Designing a nanobody against the copper chaperone PCu(A)C

How can a binder cover nonpolar side chains when charged ones lie right beside them? That is the problem at this site on the Streptomyces copper chaperone PCu(A)C, where strands and nearby loops mix leucine, valine and proline with glutamate and arginine. Shielding a nonpolar group from water is generally favorable, but burying a charge without a partner is costly.

The target sequence, which may be one domain of the protein: EGRVLLPSAGGAETAAFFRIRNTGGSADSLIRVTSRGVTGGITLGRHRMNGGNAAYRATVGSVGIPAGGSVTMSPRGVDLAVSAPAGKWNSGDLVPFTLEFRHSGRVEVLAVAVRPGSVPLE

The starting nanobody: QVQLQESGGGLVQAGGSLRLSCAASGTTDSIDFMGWYRQAPGKEREFVATISYSGSTNYADSVKGRFTISRDNAKNTVYLQMNSLKPEDTAVYYCAVILDSDPGRTYWGQGTQVTVSS

Computed backbone of the complex, before any changes:
Amino acid sequence: EGRVLLPSAGGAETAAFFRIRNTGGSADSLIRVTSRGVTGGITLGRHRMNGGNAAYRATVGSVGIPAGGSVTMSPRGVDLAVSAPAGKWNSGDLVPFTLEFRHSGRVEVLAVAVRPGSVPLE
Amino acid sequence: QVQLQESGGGLVQAGGSLRLSCAASGTTDSIDFMGWYRQAPGKEREFVATISYSGSTNYADSVKGRFTISRDNAKNTVYLQMNSLKPEDTAVYYCAVILDSDPGRTYWGQGTQVTVSS
Repeated sequence: EGRVLLPSAGGAETAAFFRIRNTGGSADSLIRVTSRGVTGGITLGRHRMNGGNAAYRATVGSVGIPAGGSVTMSPRGVDLAVSAPAGKWNSGDLVPFTLEFRHSGRVEVLAVAVRPGSVPLE
Repeated sequence: QVQLQESGGGLVQAGGSLRLSCAASGTTDSIDFMGWYRQAPGKEREFVATISYSGSTNYADSVKGRFTISRDNAKNTVYLQMNSLKPEDTAVYYCAVILDSDPGRTYWGQGTQVTVSS
């Protein structure tokens, strides 16, 4: 179950969010995400607060998912930065993604295009 | 133009089974994803299940273990076997298709009603 935000007017960048469950008996990691609907690239990131009230995003190489556990991506947590959608997305359109896991291999999934603010911040 | 024809909906008692079908026509392009979404009255359309051309499947948590998605690539048809049906499965079920040649465009069916009585 995934969401990808519609880009702002004139913008080429947005974000995507998935909820990932590891039903296997061993830990796994999400190591790469690609999409045929995206031309500019996709990076994994983690949002953090420094010791004050400033937020920043650090690009990460992987996101771990414990055995039997889950990861829910969000605007203030783990996300996918998405650059340059291949075409116009309308609200409700489905965008294909490929999630590559270290042990489980490639999983082909769809995300629904939604307006910003439709995704819980946490 | 892609045309989607859903069938198999109906009224069934809780614990029963239904099998939905959706045939895609009007295209010579390969179909990348086929899937099922549902919308109950007063709720947003929600994901049920998807299957890729290669057979990779994904299910909503609420249906996992009870529903099985499959596809026949030669017939451009997707199926949803729905077992152990519950009243909360009551919804209009929509077929969705993404063509390999246009991954940003979704084709939707008209929907088929599934009603599960207690």

Every structure and binding change here is a computer prediction, not an experimental observation. Residues are numbered sequentially along each chain, without an antibody numbering scheme, and CDR1, CDR2 and CDR3 are the nanobody's variable loops. All changes are made in the nanobody. Each design is built from and compared with the working design, the best so far, which is initially the starting sequence.

1. What happens when S56G in CDR2 joins I98E and D100I in CDR3? S56 grazes the target's V107 and E108, I98 rests against its L94 and L110, and D100 forms a salt bridge and a backbone hydrogen bond with its R36. The design ranks worse and is dropped. It has no reliable predicted placement. A charge between leucines is a plausible cost, but the three changes cannot be judged separately.

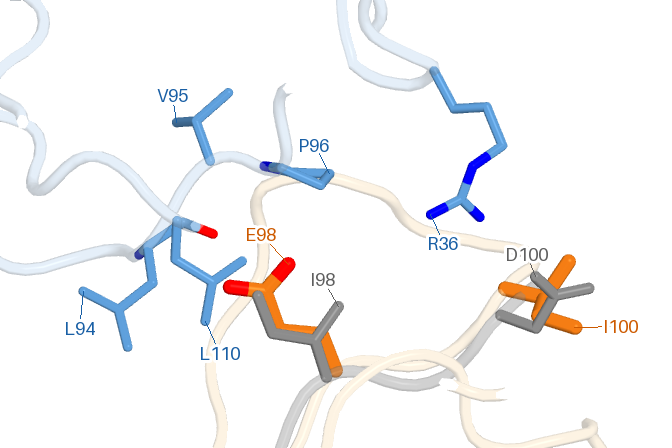
I98E and D100I near the target's R36, L94 and L110, with old side chains in gray, new ones in orange and target residues in blue. These views use one predicted model apiece and draw its polar contacts as dashes; a bond that most other predictions lack is treated as absent in the text.

2. How do N58V in CDR2 and P103S and T106P in CDR3 fare together? N58 hydrogen-bonds to the backbone of target E108, P103 lies against target R36, G37 and P96, and T106 touches target L94 and hydrogen-bonds to its backbone. This combination ranks worse, so the starting sequence stays. The model cannot place it with confidence. Valine and proline lack polar side chains, so lost hydrogen bonds may contribute.

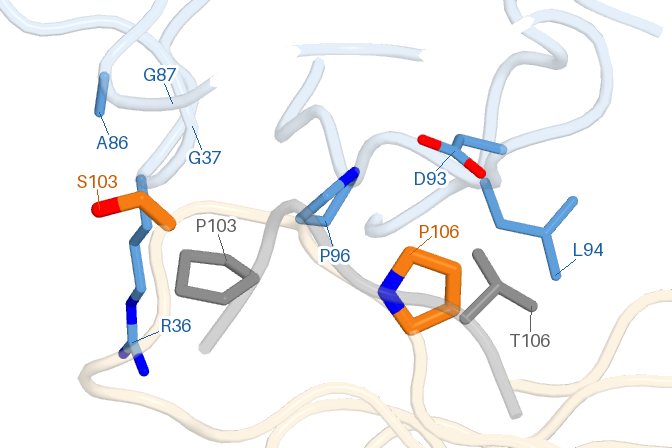
P103S and T106P, shown with the target's R36, G37, L94 and P96.

3. What follows from shortening two CDR3 side chains with I98V and P103G? I98 contacts the target's L94 and L110, and P103 its R36, G37 and P96. The ranking stays about the same, and neither change is kept. V98 still reaches both leucines, while G103 makes no lasting contact. The proline's packing seems dispensable, unless a gain from valine masks its loss.

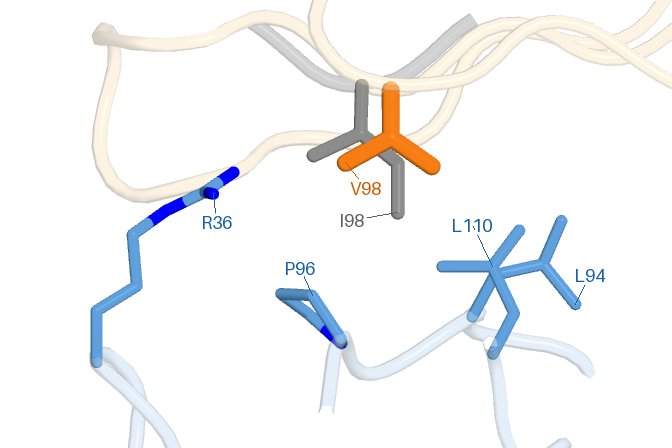
I98V beside the target's L94, P96 and L110.

4. What does N58F do alone, replacing the CDR2 asparagine that hydrogen-bonds to the backbone of target E108? It ranks worse and is set aside. No dependable arrangement of the complex emerges. A phenyl ring is bulky and cannot make that bond, so the position probably suits something smaller and polar.

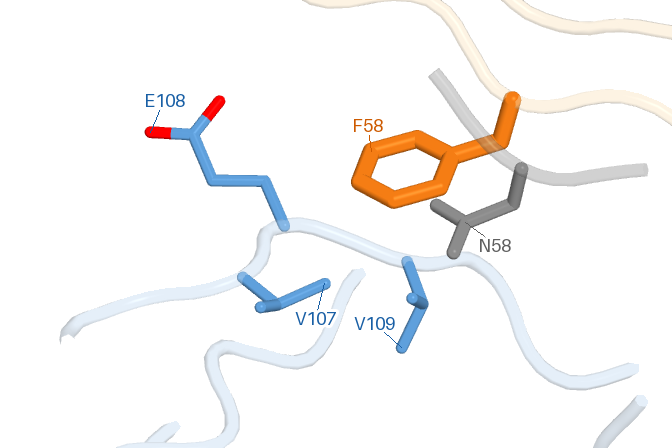
N58F beside the target's V107, E108 and V109.

5. How does F33H in CDR1 combine with I98V in CDR3? F33 sits against the target's P96, E108, V109 and L110, and I98 against its L94 and L110. The pair ranks better and becomes the working design. H33 keeps E108, V109 and L110 but loses P96, while V98 only brushes L94 and P96. A polar ring may suit the neighboring glutamate, or valine may ease crowding, but neither change can be credited alone.

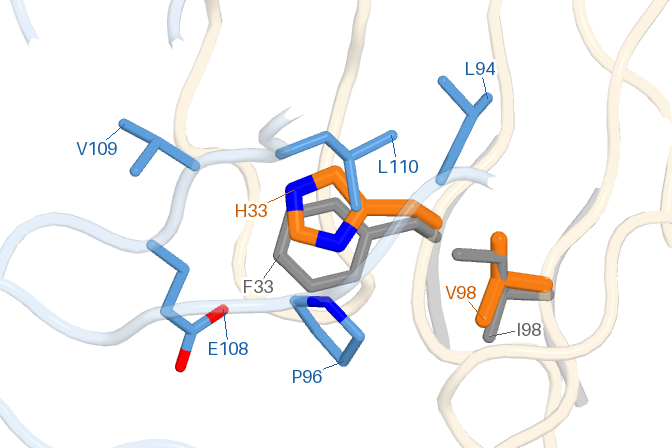
F33H and I98V with the target's L94, P96, E108, V109 and L110.

6. S54 in CDR2 hydrogen-bonds to the target's E108, so what is the effect of S54T? The design ranks far worse and is discarded. Its position on the target is uncertain. Threonine retains a hydroxyl, which suggests that its extra methyl group crowds the site or disturbs the shape of the loop.

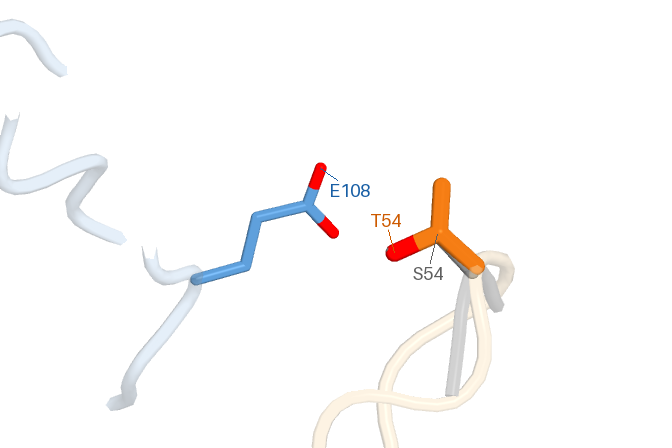
S54T next to the target's E108.

7. What about T50I, at a CDR2 threonine that leans on the target's L110? Far worse is how this one ranks, and T50 stays. The prediction settles on no convincing complex. Although isoleucine matches leucine chemically, it may be too large for this space, or the threonine hydroxyl may help support the nanobody's own structure.

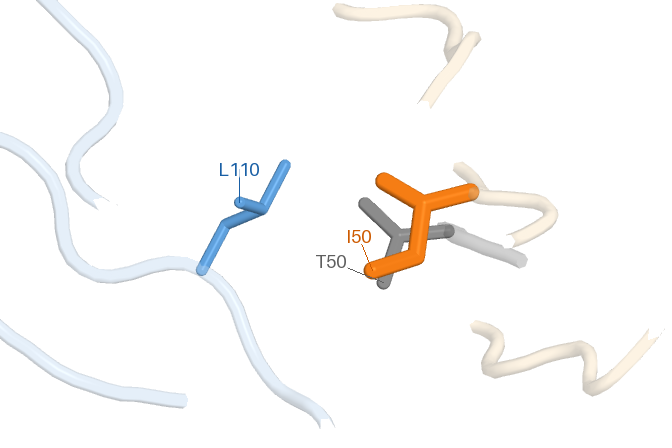
T50I next to the target's L110.

8. How does the CDR3 change D100T fare, given that D100 forms a salt bridge with the target's R36? It ranks better and is carried into the working design. T100 makes only glancing contact with R36, so the contacts do not explain the gain. Exposed salt bridges often contribute little, because both charges must shed water, and the nanobody's D32 pairs with R36 in this design.

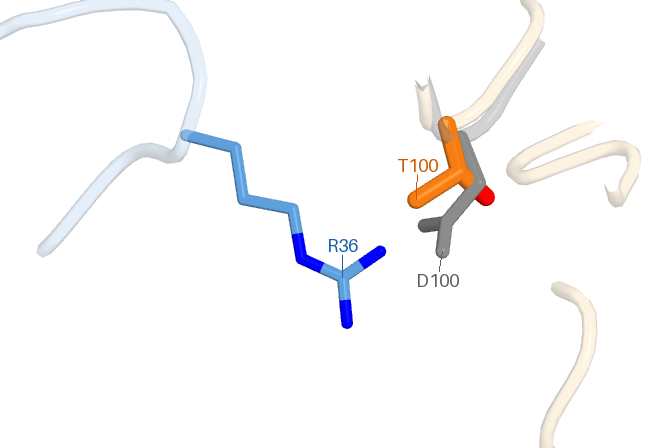
D100T near the target's R36.

9. What comes of D32I and H33Y in CDR1 with S56T in CDR2? D32 forms a salt bridge with target R36 and touches P96, H33 meets target E108, V109 and L110, and S56 lies against E108 and hydrogen-bonds to its backbone. Together they rank far worse, and none is retained. No trustworthy placement is found. The lost charge pair or the added bulk could be responsible.

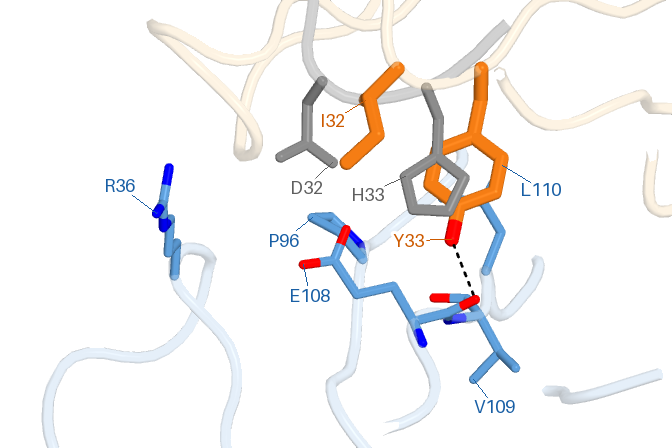
H33Y and D32I with the target's R36, P96, E108, V109 and L110.

10. What happens with H33F, which restores the original CDR1 ring where histidine contacts the target's E108, V109 and L110? The design ranks about level, so H33 remains. F33 regains contact with target P96, but the nanobody's D32 now lies near the like charge of target E108. These effects may cancel, and histidine shows no clear advantage in this setting.

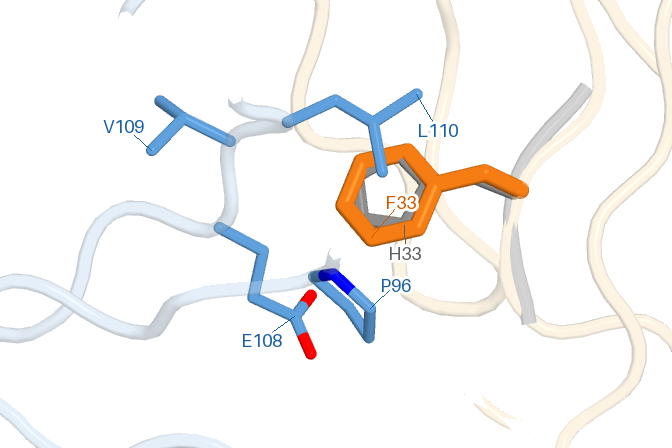
H33F among the target's P96, E108, V109 and L110.

11. S56 in CDR2 touches the target's E108 and hydrogen-bonds to its backbone, so how does S56F compare? The ranking hardly moves, and the working design is unchanged. F56 gives up the bond and lies against target V107 and E108. There appears to be room for a ring, whose packing may repay the lost polar contact.

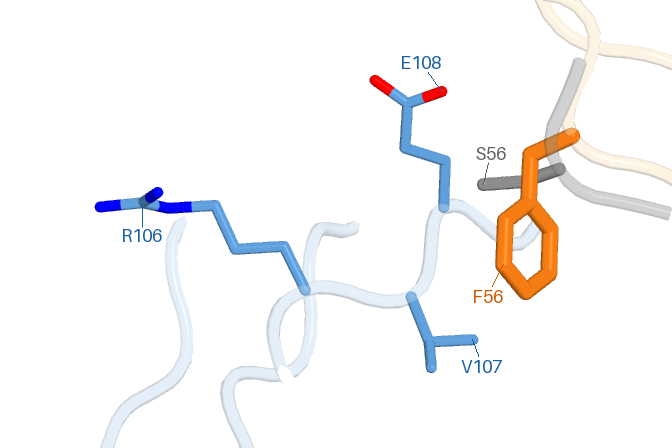
S56F alongside the target's R106, V107 and E108.

12. What results from changing all three loops with D32E, S52R and T106Y? D32 pairs with target R36 and touches P96, S52 rests on and hydrogen-bonds to target E108, and T106 contacts target L94 and bonds to its backbone. This design ranks far worse and goes no further. The model is unsure where it sits. Arginine could in principle pair with E108, but all three replacements are larger, and any may overfill its space.

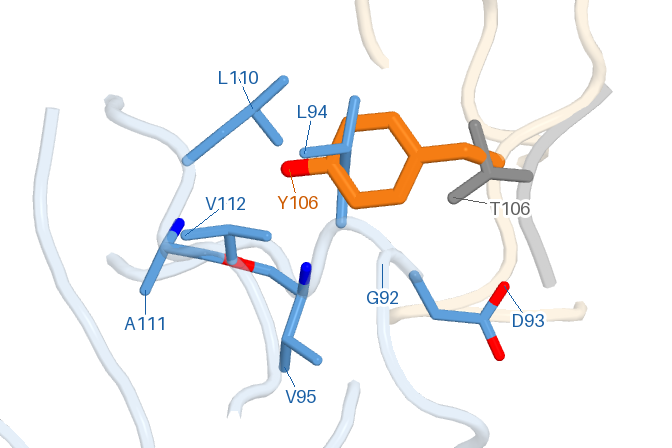
T106Y near the target's D93, L94 and L110, with the variant laid onto the earlier design's pose.

13. What does H33Y do by itself, at the CDR1 ring that meets the target's E108, V109 and L110? It ranks far worse, leaving histidine in place. No credible binding geometry is predicted. Since phenylalanine is tolerated, the likely trouble is tyrosine's hydroxyl, which may run into the target or be buried without a partner. This change could alone account for the result of design 9.

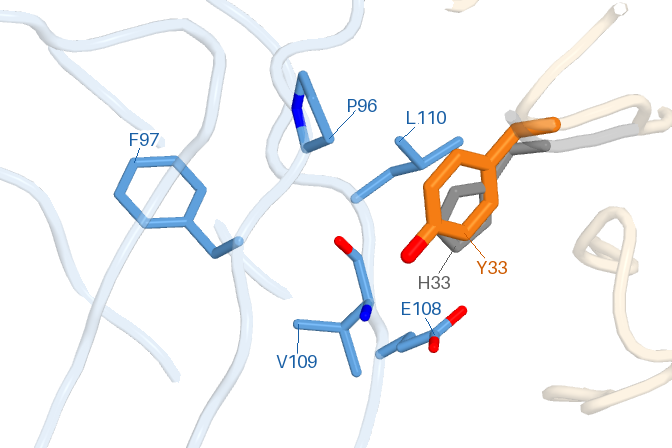
H33Y with the target's P96, E108, V109 and L110.

14. How does G104Y fare, at a CDR3 glycine that skims the target's W89 and D93? It ranks much the same and is not adopted. Y104 lies against target G37, K88 and W89, and the nanobody's framework R45 gains a hydrogen bond to the backbone of target G92. The added contacts bring no clear predicted benefit, perhaps because the loop pays for losing glycine's backbone freedom.

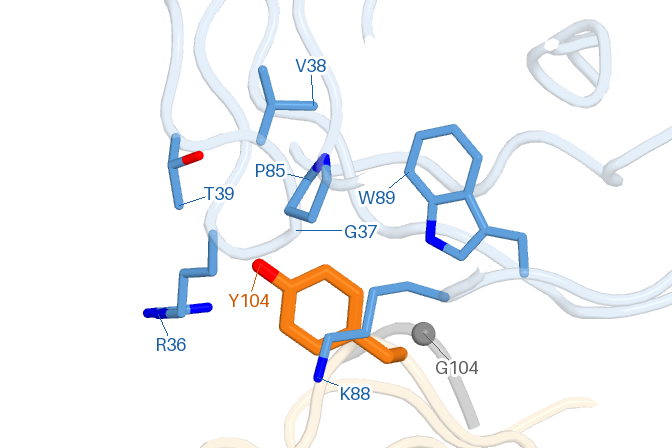
G104Y near the target's G37, K88 and W89.

15. What is the effect of P103F with T106I in CDR3? P103 nestles against the target's R36, G37 and P96, while T106 touches its L94 and hydrogen-bonds to that residue's backbone. The pair ranks far worse and is left behind. Its placement cannot be trusted. The ring may be too large, or the lost hydroxyl may matter. Every design that replaces T106 ranks worse, though each also carries other changes.

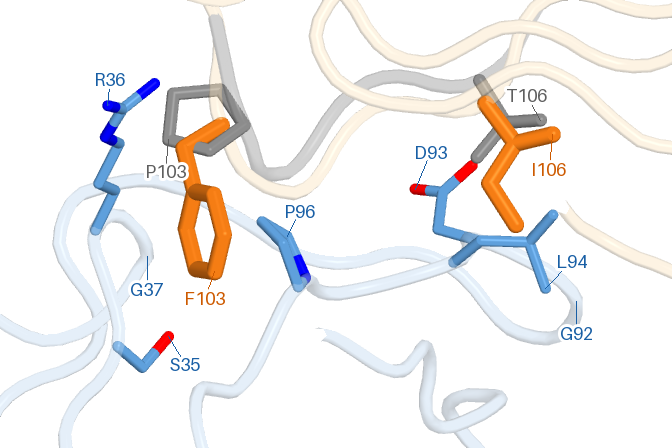
P103F and T106I near the target's R36, G37, L94 and P96, with the variant laid onto the earlier design's pose.

16. How do H33F in CDR1 and S56F and N58D in CDR2 act together? H33 contacts the target's E108, V109 and L110, S56 touches E108, and both S56 and N58 hydrogen-bond to the E108 backbone. The design ranks better, and all three changes enter the working design. F33 adds target P96, F56 spreads over target R106, V107 and E108, and D58 hydrogen-bonds to the backbone of target E1. Meanwhile the nanobody's S54 loses its bond to E108, and its D32 lies near that like charge. Each phenylalanine alone made little difference, which points to N58D or to the combination.

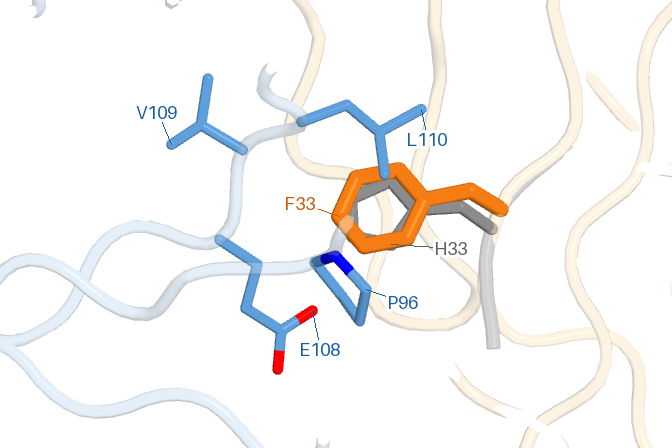
H33F with the target's P96, E108, V109 and L110.

17. What happens when F33Y in CDR1 accompanies V98M in CDR3? F33 fits against the target's P96, E108, V109 and L110, and V98 lightly touches its L94 and L110. The result ranks far worse, so the working design stands. The complex has no well-defined predicted arrangement. Tyrosine's hydroxyl is again a likely cause, leaving the effect of methionine unknown.

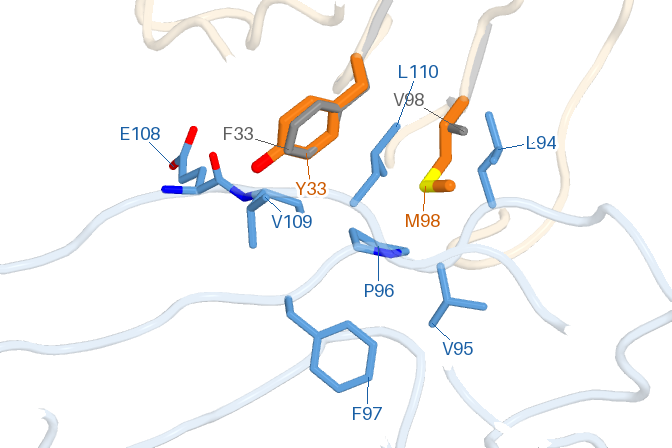
F33Y and V98M near the target's L94, P96, E108 and L110, with the variant laid onto the earlier design's pose.

Design 16 is the best overall. It differs from the start by S56F, N58D, I98V and D100T and ranks far better in predicted binding, although its modelled interface is only moderately confident.

The final sequence: QVQLQESGGGLVQAGGSLRLSCAASGTTDSIDFMGWYRQAPGKEREFVATISYSGFTDYADSVKGRFTISRDNAKNTVYLQMNSLKPEDTAVYYCAVVLTSDPGRTYWGQGTQVTVSS

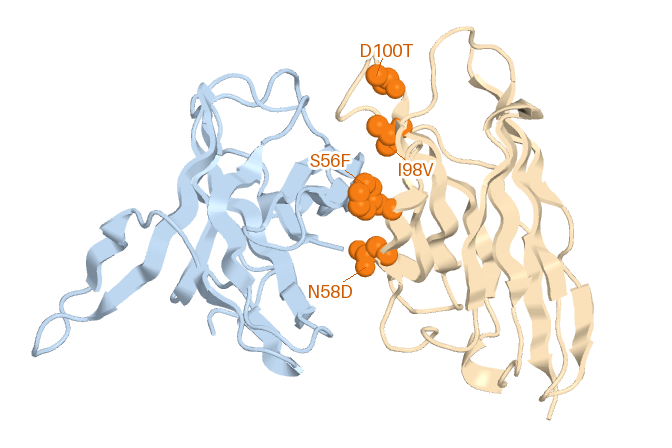
The whole final complex, with the target in pale blue, the nanobody in pale orange and side chains that differ from the start as orange spheres.

What does this target want from a binder? The predictions favor closely fitted cover for its L94, P96, V109 and L110. The nanobody supplies phenylalanine at 33, where histidine also serves, and threonine at 50, with framework Y37 and W108 against L94. Valine at 98 and threonine at 100 suit CDR3, despite little direct contact.

Around that patch, the predictions favor compact polar side chains: the nanobody's S52 bonding to target E108, T106 to the L94 backbone, and D58 to the E1 backbone. Its D32 and D61 pair with target R36 and R19, although these contacts, like those of S52 and T106, are never tested singly. Positions 56 and 104 accept aromatic rings, with no predicted gain from either alone.

The predictions argue against tyrosine at 33, isoleucine at 50, threonine at 54 and phenylalanine at 58, and more tentatively against replacing T106. Even one added hydroxyl or methyl group can be costly in the model, so fit appears to matter more here than extra contact.